# Side-chain changes in a nanobody designed against a uracil-DNA glycosylase-like protein

The target is a uracil-DNA glycosylase-like domain-containing protein from Chitinophagaceae.

Target sequence: MNGLQFTQEQLAELYTDALVVTGSGTPSPSSKKTSAPAKPGINFKGQNKKGVLWLVHEPAHAFLDDDDFEFLSQIVGACKMNMDDIALVNLAHVEQSVTEVVEALKPSIVLLCGIEYQQLPFKLDEYVLYPHANRNYFLADSLQDLRNDKAKKTKLWLALKAIFSL

Starting nanobody, numbered sequentially along the chain: QVQLVESGGALVQPGGSLRLSCAASGFLLIIAIMRWYRQAPGKEREWVAGMKPLGDSTSYEDSVKGRFTISRDDARNTVYLQMNSLKPEDTAVYYCNVYQGREYWGQGTQVTVSS

Every structure here is predicted, and every effect on binding comes from a computed interface score rather than a measurement.

## Leucine in place of Ile31, threonine in place of Pro53 and leucine in place of Gly101

This mutant scores far below the starting nanobody, which serves as the baseline. No reliable complex is predicted. The changes span all three binding loops, CDR1 to CDR3, so this comparison cannot single out a cause.

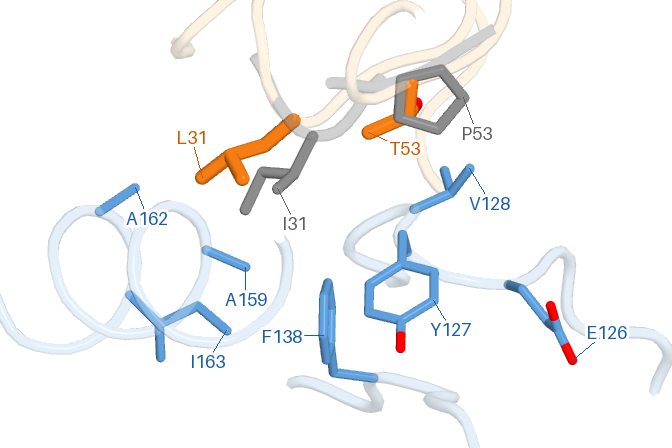
Leucine in place of Ile31 and threonine in place of Pro53 are overlaid on the baseline pose, with old side chains gray, new ones orange and target residues, including Tyr127 and Phe138, blue. Throughout, dashed lines are the polar contacts of just the one model drawn; some don't hold up in repeat predictions, and the text doesn't count them.

## Glutamine in place of Pro53

With glutamine in place of Pro53 in CDR2, predicted affinity is about the same. Like proline, glutamine rests against target Tyr127 and Val128, and it adds a hydrogen bond to the backbone of target Glu126. The binder shifts and gains some CDR1 packing, but the extra contacts bring no clear benefit, and proline stays.

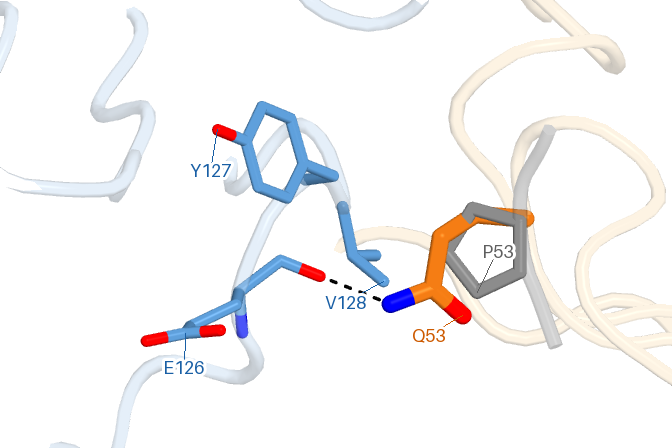
Glutamine in place of Pro53 is shown with target Glu126, Tyr127 and Val128.

## Asparagine in place of Ile31

Asparagine in place of Ile31 ranks far worse and yields no dependable pose. In CDR1, Ile31 forms a backbone hydrogen bond with target Leu129 and sets its side chain among target Leu129, Phe138, Ala159 and Ile163. This hydrophobic pocket probably cannot repay a polar amide for the water it must shed.

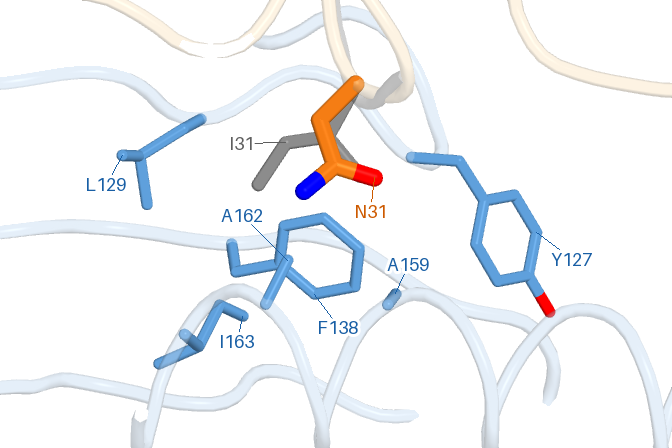
Asparagine in place of Ile31 is overlaid on the baseline pose near target Leu129, Phe138 and Ile163.

## Aspartate in place of Ile33

Predicted affinity decreases sharply with aspartate in place of Ile33, and the binder's placement becomes uncertain. This CDR1 isoleucine lies against target Asp125 and Val128. Aspartate would remove nonpolar packing and bring like charges together.

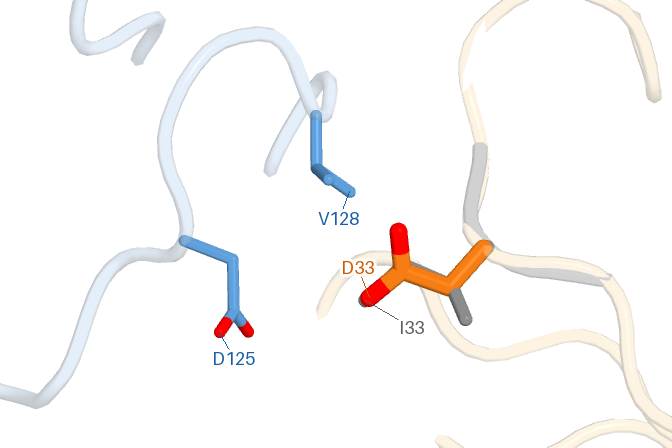
Aspartate in place of Ile33 is superimposed on the baseline pose beside target Asp125 and Val128.

## Leucine in place of Gly101

Leucine in place of Gly101 is greatly inferior by the score, with no trustworthy complex. This CDR3 glycine only grazes target Leu129, Tyr130 and Pro131, but the loop may need its small size or backbone freedom. This change alone could account for the first mutant's decline.

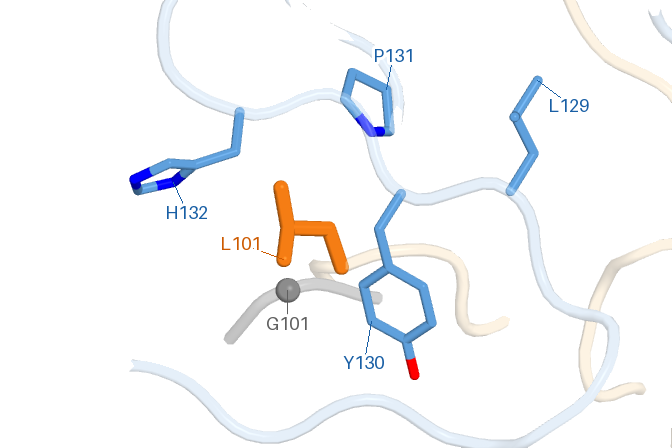
Leucine in place of Gly101 appears with target Leu129, Tyr130, Pro131 and His132.

## Aspartate in place of Gln100

Aspartate in place of Gln100 scores far below the baseline and leaves the pose unresolved. The CDR3 glutamine leans on target Leu129, a nonpolar neighbor that probably suits a shorter, charged side chain poorly.

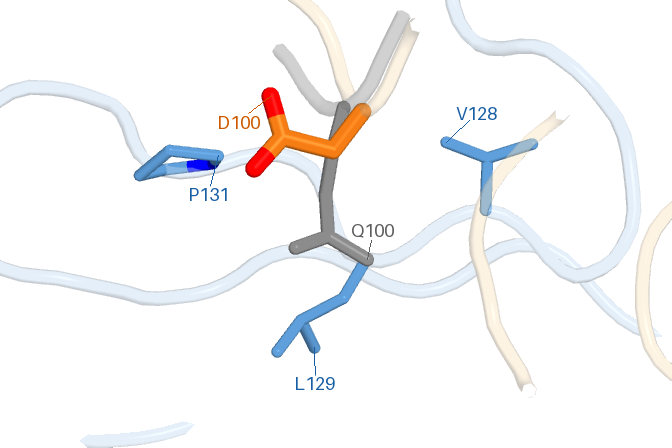
Aspartate in place of Gln100 is drawn with target Val128, Leu129 and Pro131.

## Tryptophan in place of Leu54

The mutant with tryptophan in place of Leu54 ranks far worse and cannot be placed reliably. Leu54, in CDR2, contacts target Tyr127 and Lys155, linking a loop to a helix. Tryptophan is also hydrophobic, but its fused rings may be too large here.

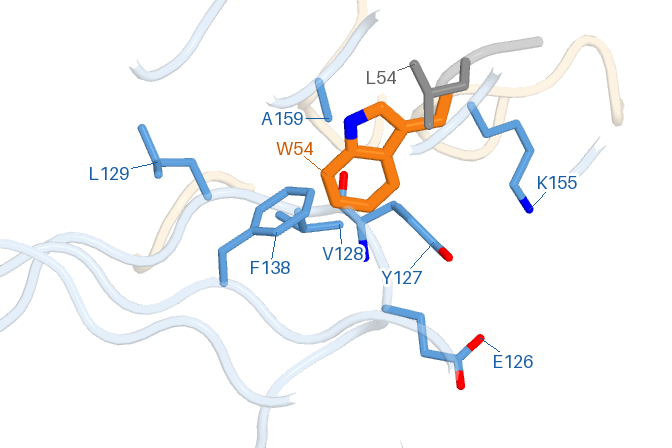
Tryptophan in place of Leu54 is overlaid on the baseline pose near target Tyr127, Lys155 and Ala159.

## Arginine in place of Tyr99

Predicted affinity decreases with arginine in place of Tyr99. This CDR3 position trades contact with target Val128 for packing and a salt bridge with target Asp125. As the binder shifts, its Leu54 and Gln100 gain contacts, but its Ile31 loses target Phe138. The salt bridge may not compensate for poorer seating in the pocket.

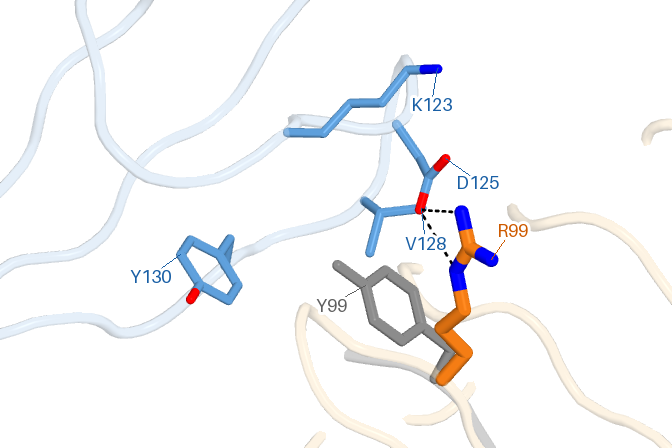
Arginine in place of Tyr99 is shown with target Lys123, Asp125, Val128 and Tyr130.

## Lysine in place of Ile31 and isoleucine in place of Leu54 and Tyr99

Together these changes score far below the baseline, without a credible pose. Lysine would put a charge in the pocket around target Phe138. That is a plausible cause, although altered packing at binder positions 54 and 99 may also contribute.

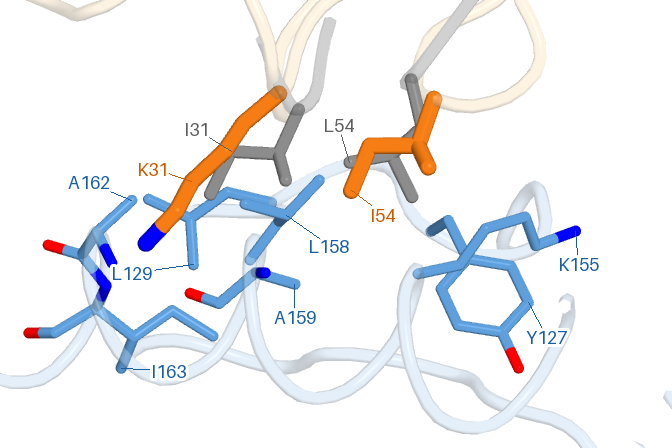
Lysine in place of Ile31 and isoleucine in place of Leu54 are overlaid on the baseline pose near target Tyr127, Leu129 and Lys155.

## Phenylalanine in place of Ile33

Phenylalanine in place of Ile33 is far inferior by the score, and no convincing complex emerges. The ring may crowd target Asp125 and Val128, where isoleucine fits. Taken with the aspartate result, this suggests that shape matters here as well as hydrophobicity.

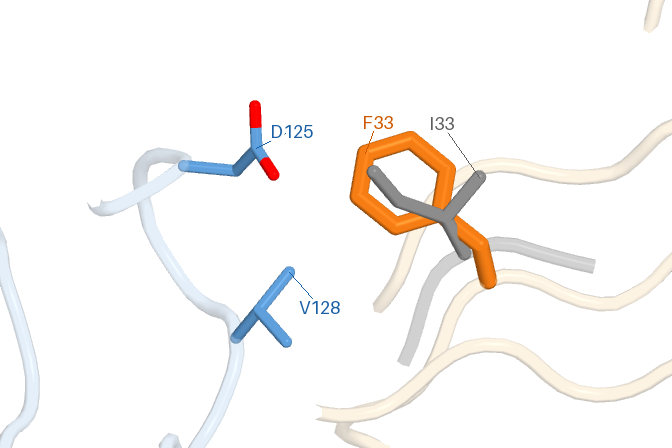
Phenylalanine in place of Ile33 appears with target Asp125 and Val128.

## Glycine in place of Ile30

With glycine in place of Ile30, predicted affinity decreases steeply and the pose is uncertain. Glycine removes the side chain that meets Leu158 on the target helix, and it may also loosen CDR1.

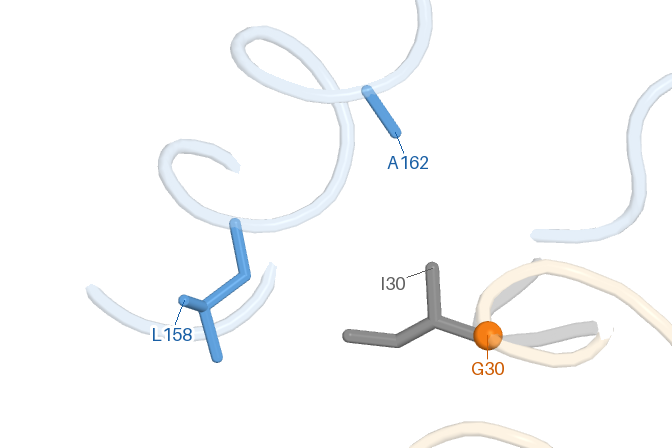
Glycine in place of Ile30 is superimposed on the baseline pose beside target Leu158 and Ala162.

## Leucine in place of Ile31

On its own, leucine in place of Ile31 scores above the starting nanobody and becomes the baseline. It keeps the backbone hydrogen bond and pocket contacts while also reaching target Ala162. The pose adjusts, bringing binder Leu28 against target Leu129 and binder Leu54 against target Leu158 and Ala159. Broader nonpolar packing plausibly explains the gain, which the first mutant's other changes apparently mask.

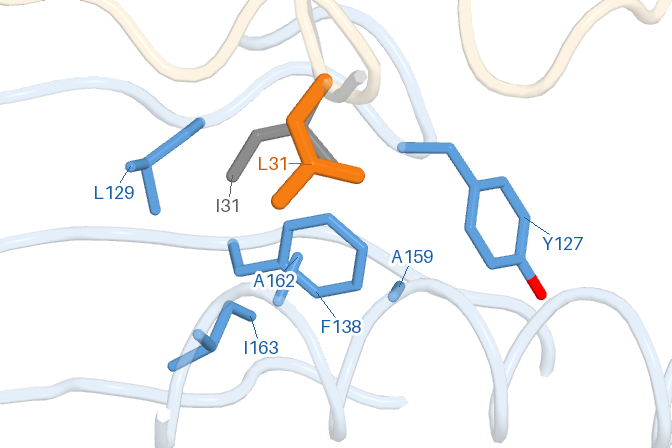
Leucine in place of Ile31 is shown near target Leu129, Phe138 and Ala162, with the earlier binder overlaid on the new pose.

## Phenylalanine in place of Leu31

Phenylalanine in place of Leu31 ranks far worse than the new baseline and has no reliable placement. The pocket lined by target Leu129, Phe138 and the helix accepts leucine or isoleucine but seems too tight for an aromatic ring.

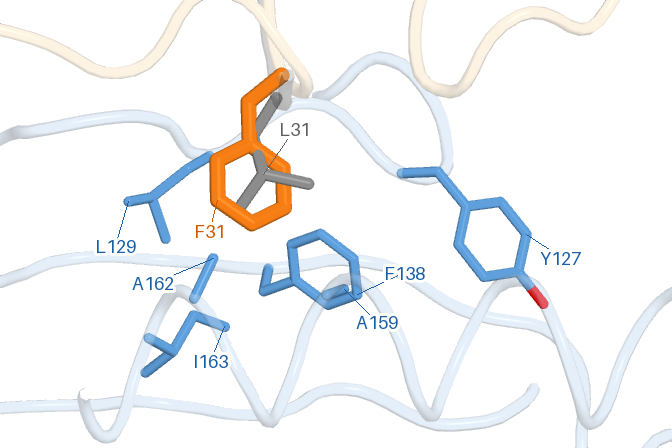
Phenylalanine in place of Leu31 is drawn with target Leu129, Phe138, Ala159 and Ile163.

## Phenylalanine in place of Leu29

The mutant with phenylalanine in place of Leu29 is inferior by the score. Neither side chain at this CDR1 position touches the target consistently, so the effect is probably indirect. The binder shifts, and its Pro53 and Leu54 both lose target Tyr127, with Leu54 also leaving target Leu158.

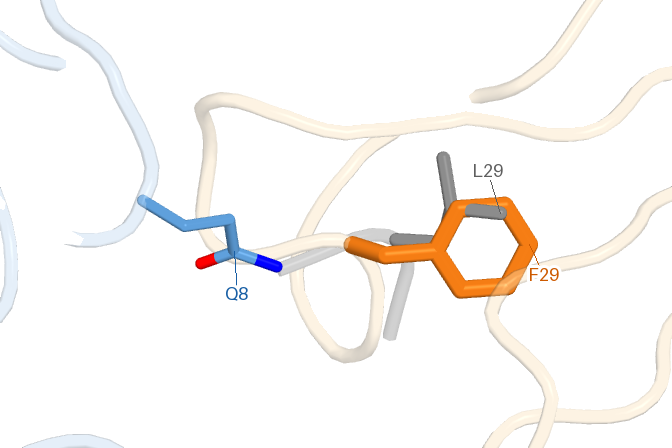
Phenylalanine in place of Leu29 appears with target Gln8, with the earlier binder overlaid on the new pose.

## Isoleucine in place of Leu28

Predicted affinity increases with isoleucine in place of Leu28, which joins Leu31 in the baseline. This CDR1 position keeps its contact with target Leu129 and loses that with target Ala162, so the contacts do not explain the gain.

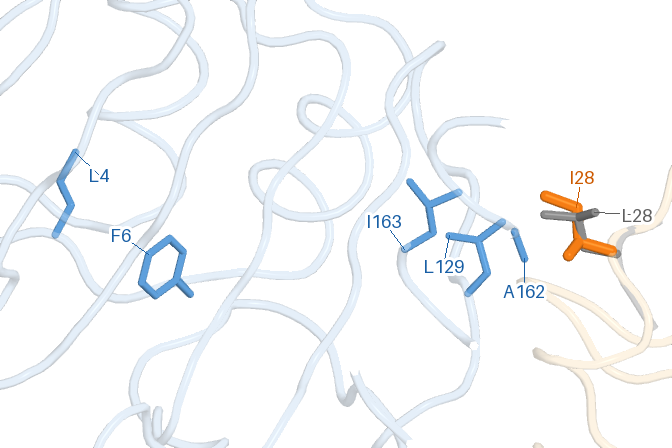
Isoleucine in place of Leu28 is shown with target Leu129, Ala162 and Ile163.

## Isoleucine in place of Leu54, glutamate in place of Asp56 and proline in place of Tyr99

This combination scores far below the baseline. Binder Ile54 keeps target Lys155 and Leu158 but loses Tyr127. In the same loop, Glu56 lacks even the aspartate's faint contact with target Lys155, while Pro99 in CDR3 leaves target Val128 and only brushes target Tyr130. Binder Leu31 also loses target Phe138. These losses seem to outweigh new packing by binder Ile33 and a hydrogen bond from binder Gln100 to the target Leu129 backbone, though no single change can be blamed.

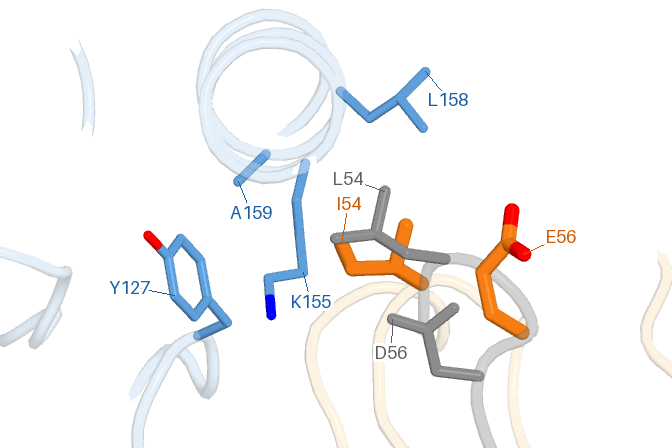
Isoleucine in place of Leu54 and glutamate in place of Asp56 appear with target Tyr127, Lys155 and Leu158.

## Arginine in place of Pro53

Arginine in place of Pro53 ranks far worse and gives no dependable complex. Because glutamine is tolerated beside target Tyr127 and Val128 in the starting nanobody, arginine's length or charge is a likelier cause than loss of the proline ring.

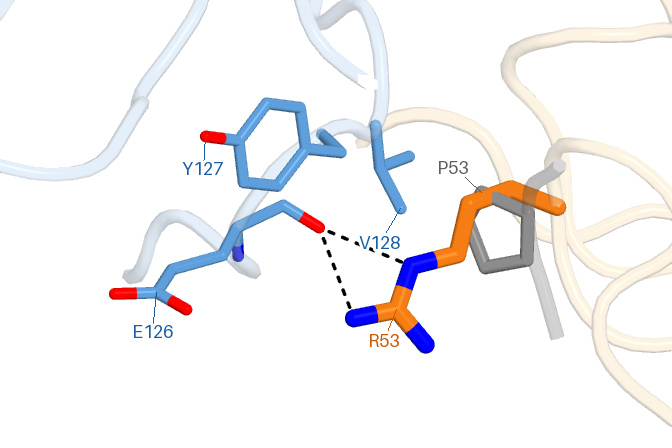
Arginine in place of Pro53 is drawn with target Glu126, Tyr127 and Val128.

## Valine in place of Leu31, phenylalanine in place of Leu54 and threonine in place of Tyr99

This mutant is superior to the baseline by the score, and all three changes are kept. Binder Val31 retains the backbone hydrogen bond and packing with target Leu129, Phe138 and Ala159, but no longer reaches Ala162 or Ile163. Binder Phe54 adds target Ala159 to its contacts with Tyr127, Lys155 and Leu158, while binder Thr99 scarcely meets target Val128.

Elsewhere in the binder, Ile30 regains target Leu158, Ile28 loses target Leu129, and Gly101 forms a backbone hydrogen bond with that same leucine. Smaller residues at 31 and 99 may let the loops settle closer as the ring covers the helix, but the individual contributions cannot be separated.

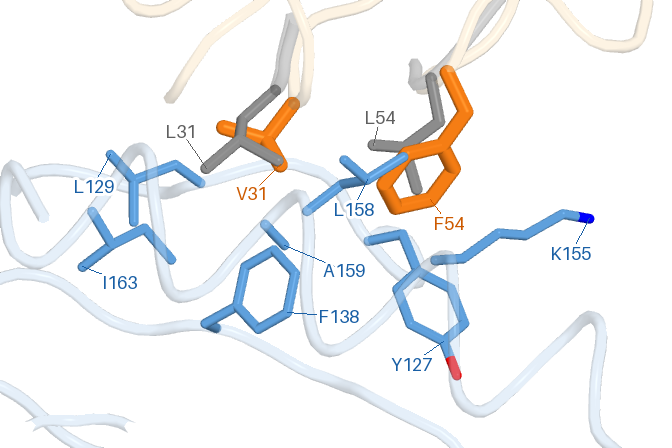
Valine in place of Leu31 and phenylalanine in place of Leu54 are shown with target Tyr127, Leu129, Phe138 and Ala159.

## What the predictions favor against this target

The last mutant is the best overall and ranks far better than the starting nanobody. It carries isoleucine in place of Leu28, valine in place of Ile31, phenylalanine in place of Leu54 and threonine in place of Tyr99, and its interface is predicted with confidence.

Final nanobody: QVQLVESGGALVQPGGSLRLSCAASGFILIVAIMRWYRQAPGKEREWVAGMKPFGDSTSYEDSVKGRFTISRDDARNTVYLQMNSLKPEDTAVYYCNVTQGREYWGQGTQVTVSS

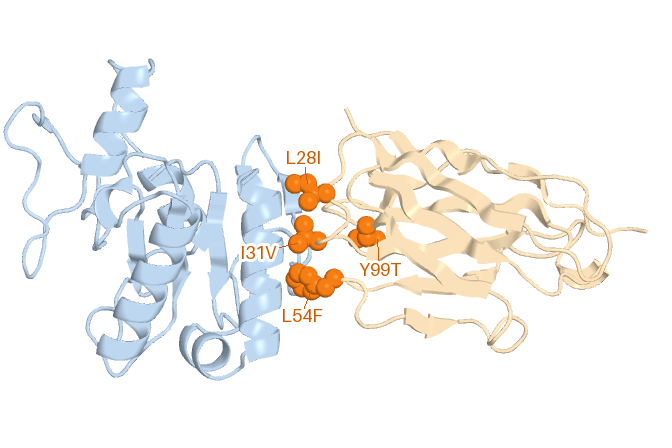
The final complex shows the target in pale blue and the binder in pale orange, with side chains that differ from the start as orange spheres.

The predictions favor a largely hydrophobic interface, anchored by backbone hydrogen bonds from binder positions 31 and 101 to target Leu129. Position 31 suits a branched aliphatic side chain in the pocket by target Phe138, and position 101 suits glycine. Binder position 54 spans target Tyr127 and the helix with leucine or, in the final combination, phenylalanine.

Around this core, binder isoleucines at 28, 30 and 33 cover target Ala162, Leu158 and Val128, respectively. Binder Pro53 rests on target Tyr127 and Val128, and binder Gln100 on target Leu129 and Pro131. Binder Asp56 forms a salt bridge with target Lys155, whose value is not tested alone.

The predictions disfavor asparagine or phenylalanine at binder position 31, aspartate or phenylalanine at 33, aspartate at 100 and arginine at 53 or 99. They also argue against phenylalanine at 29, tryptophan at 54, leucine at 101 and removal of the side chain at 30. Overall, they favor closely fitting nonpolar side chains, and an added hydrogen bond or salt bridge does not by itself ensure higher predicted affinity.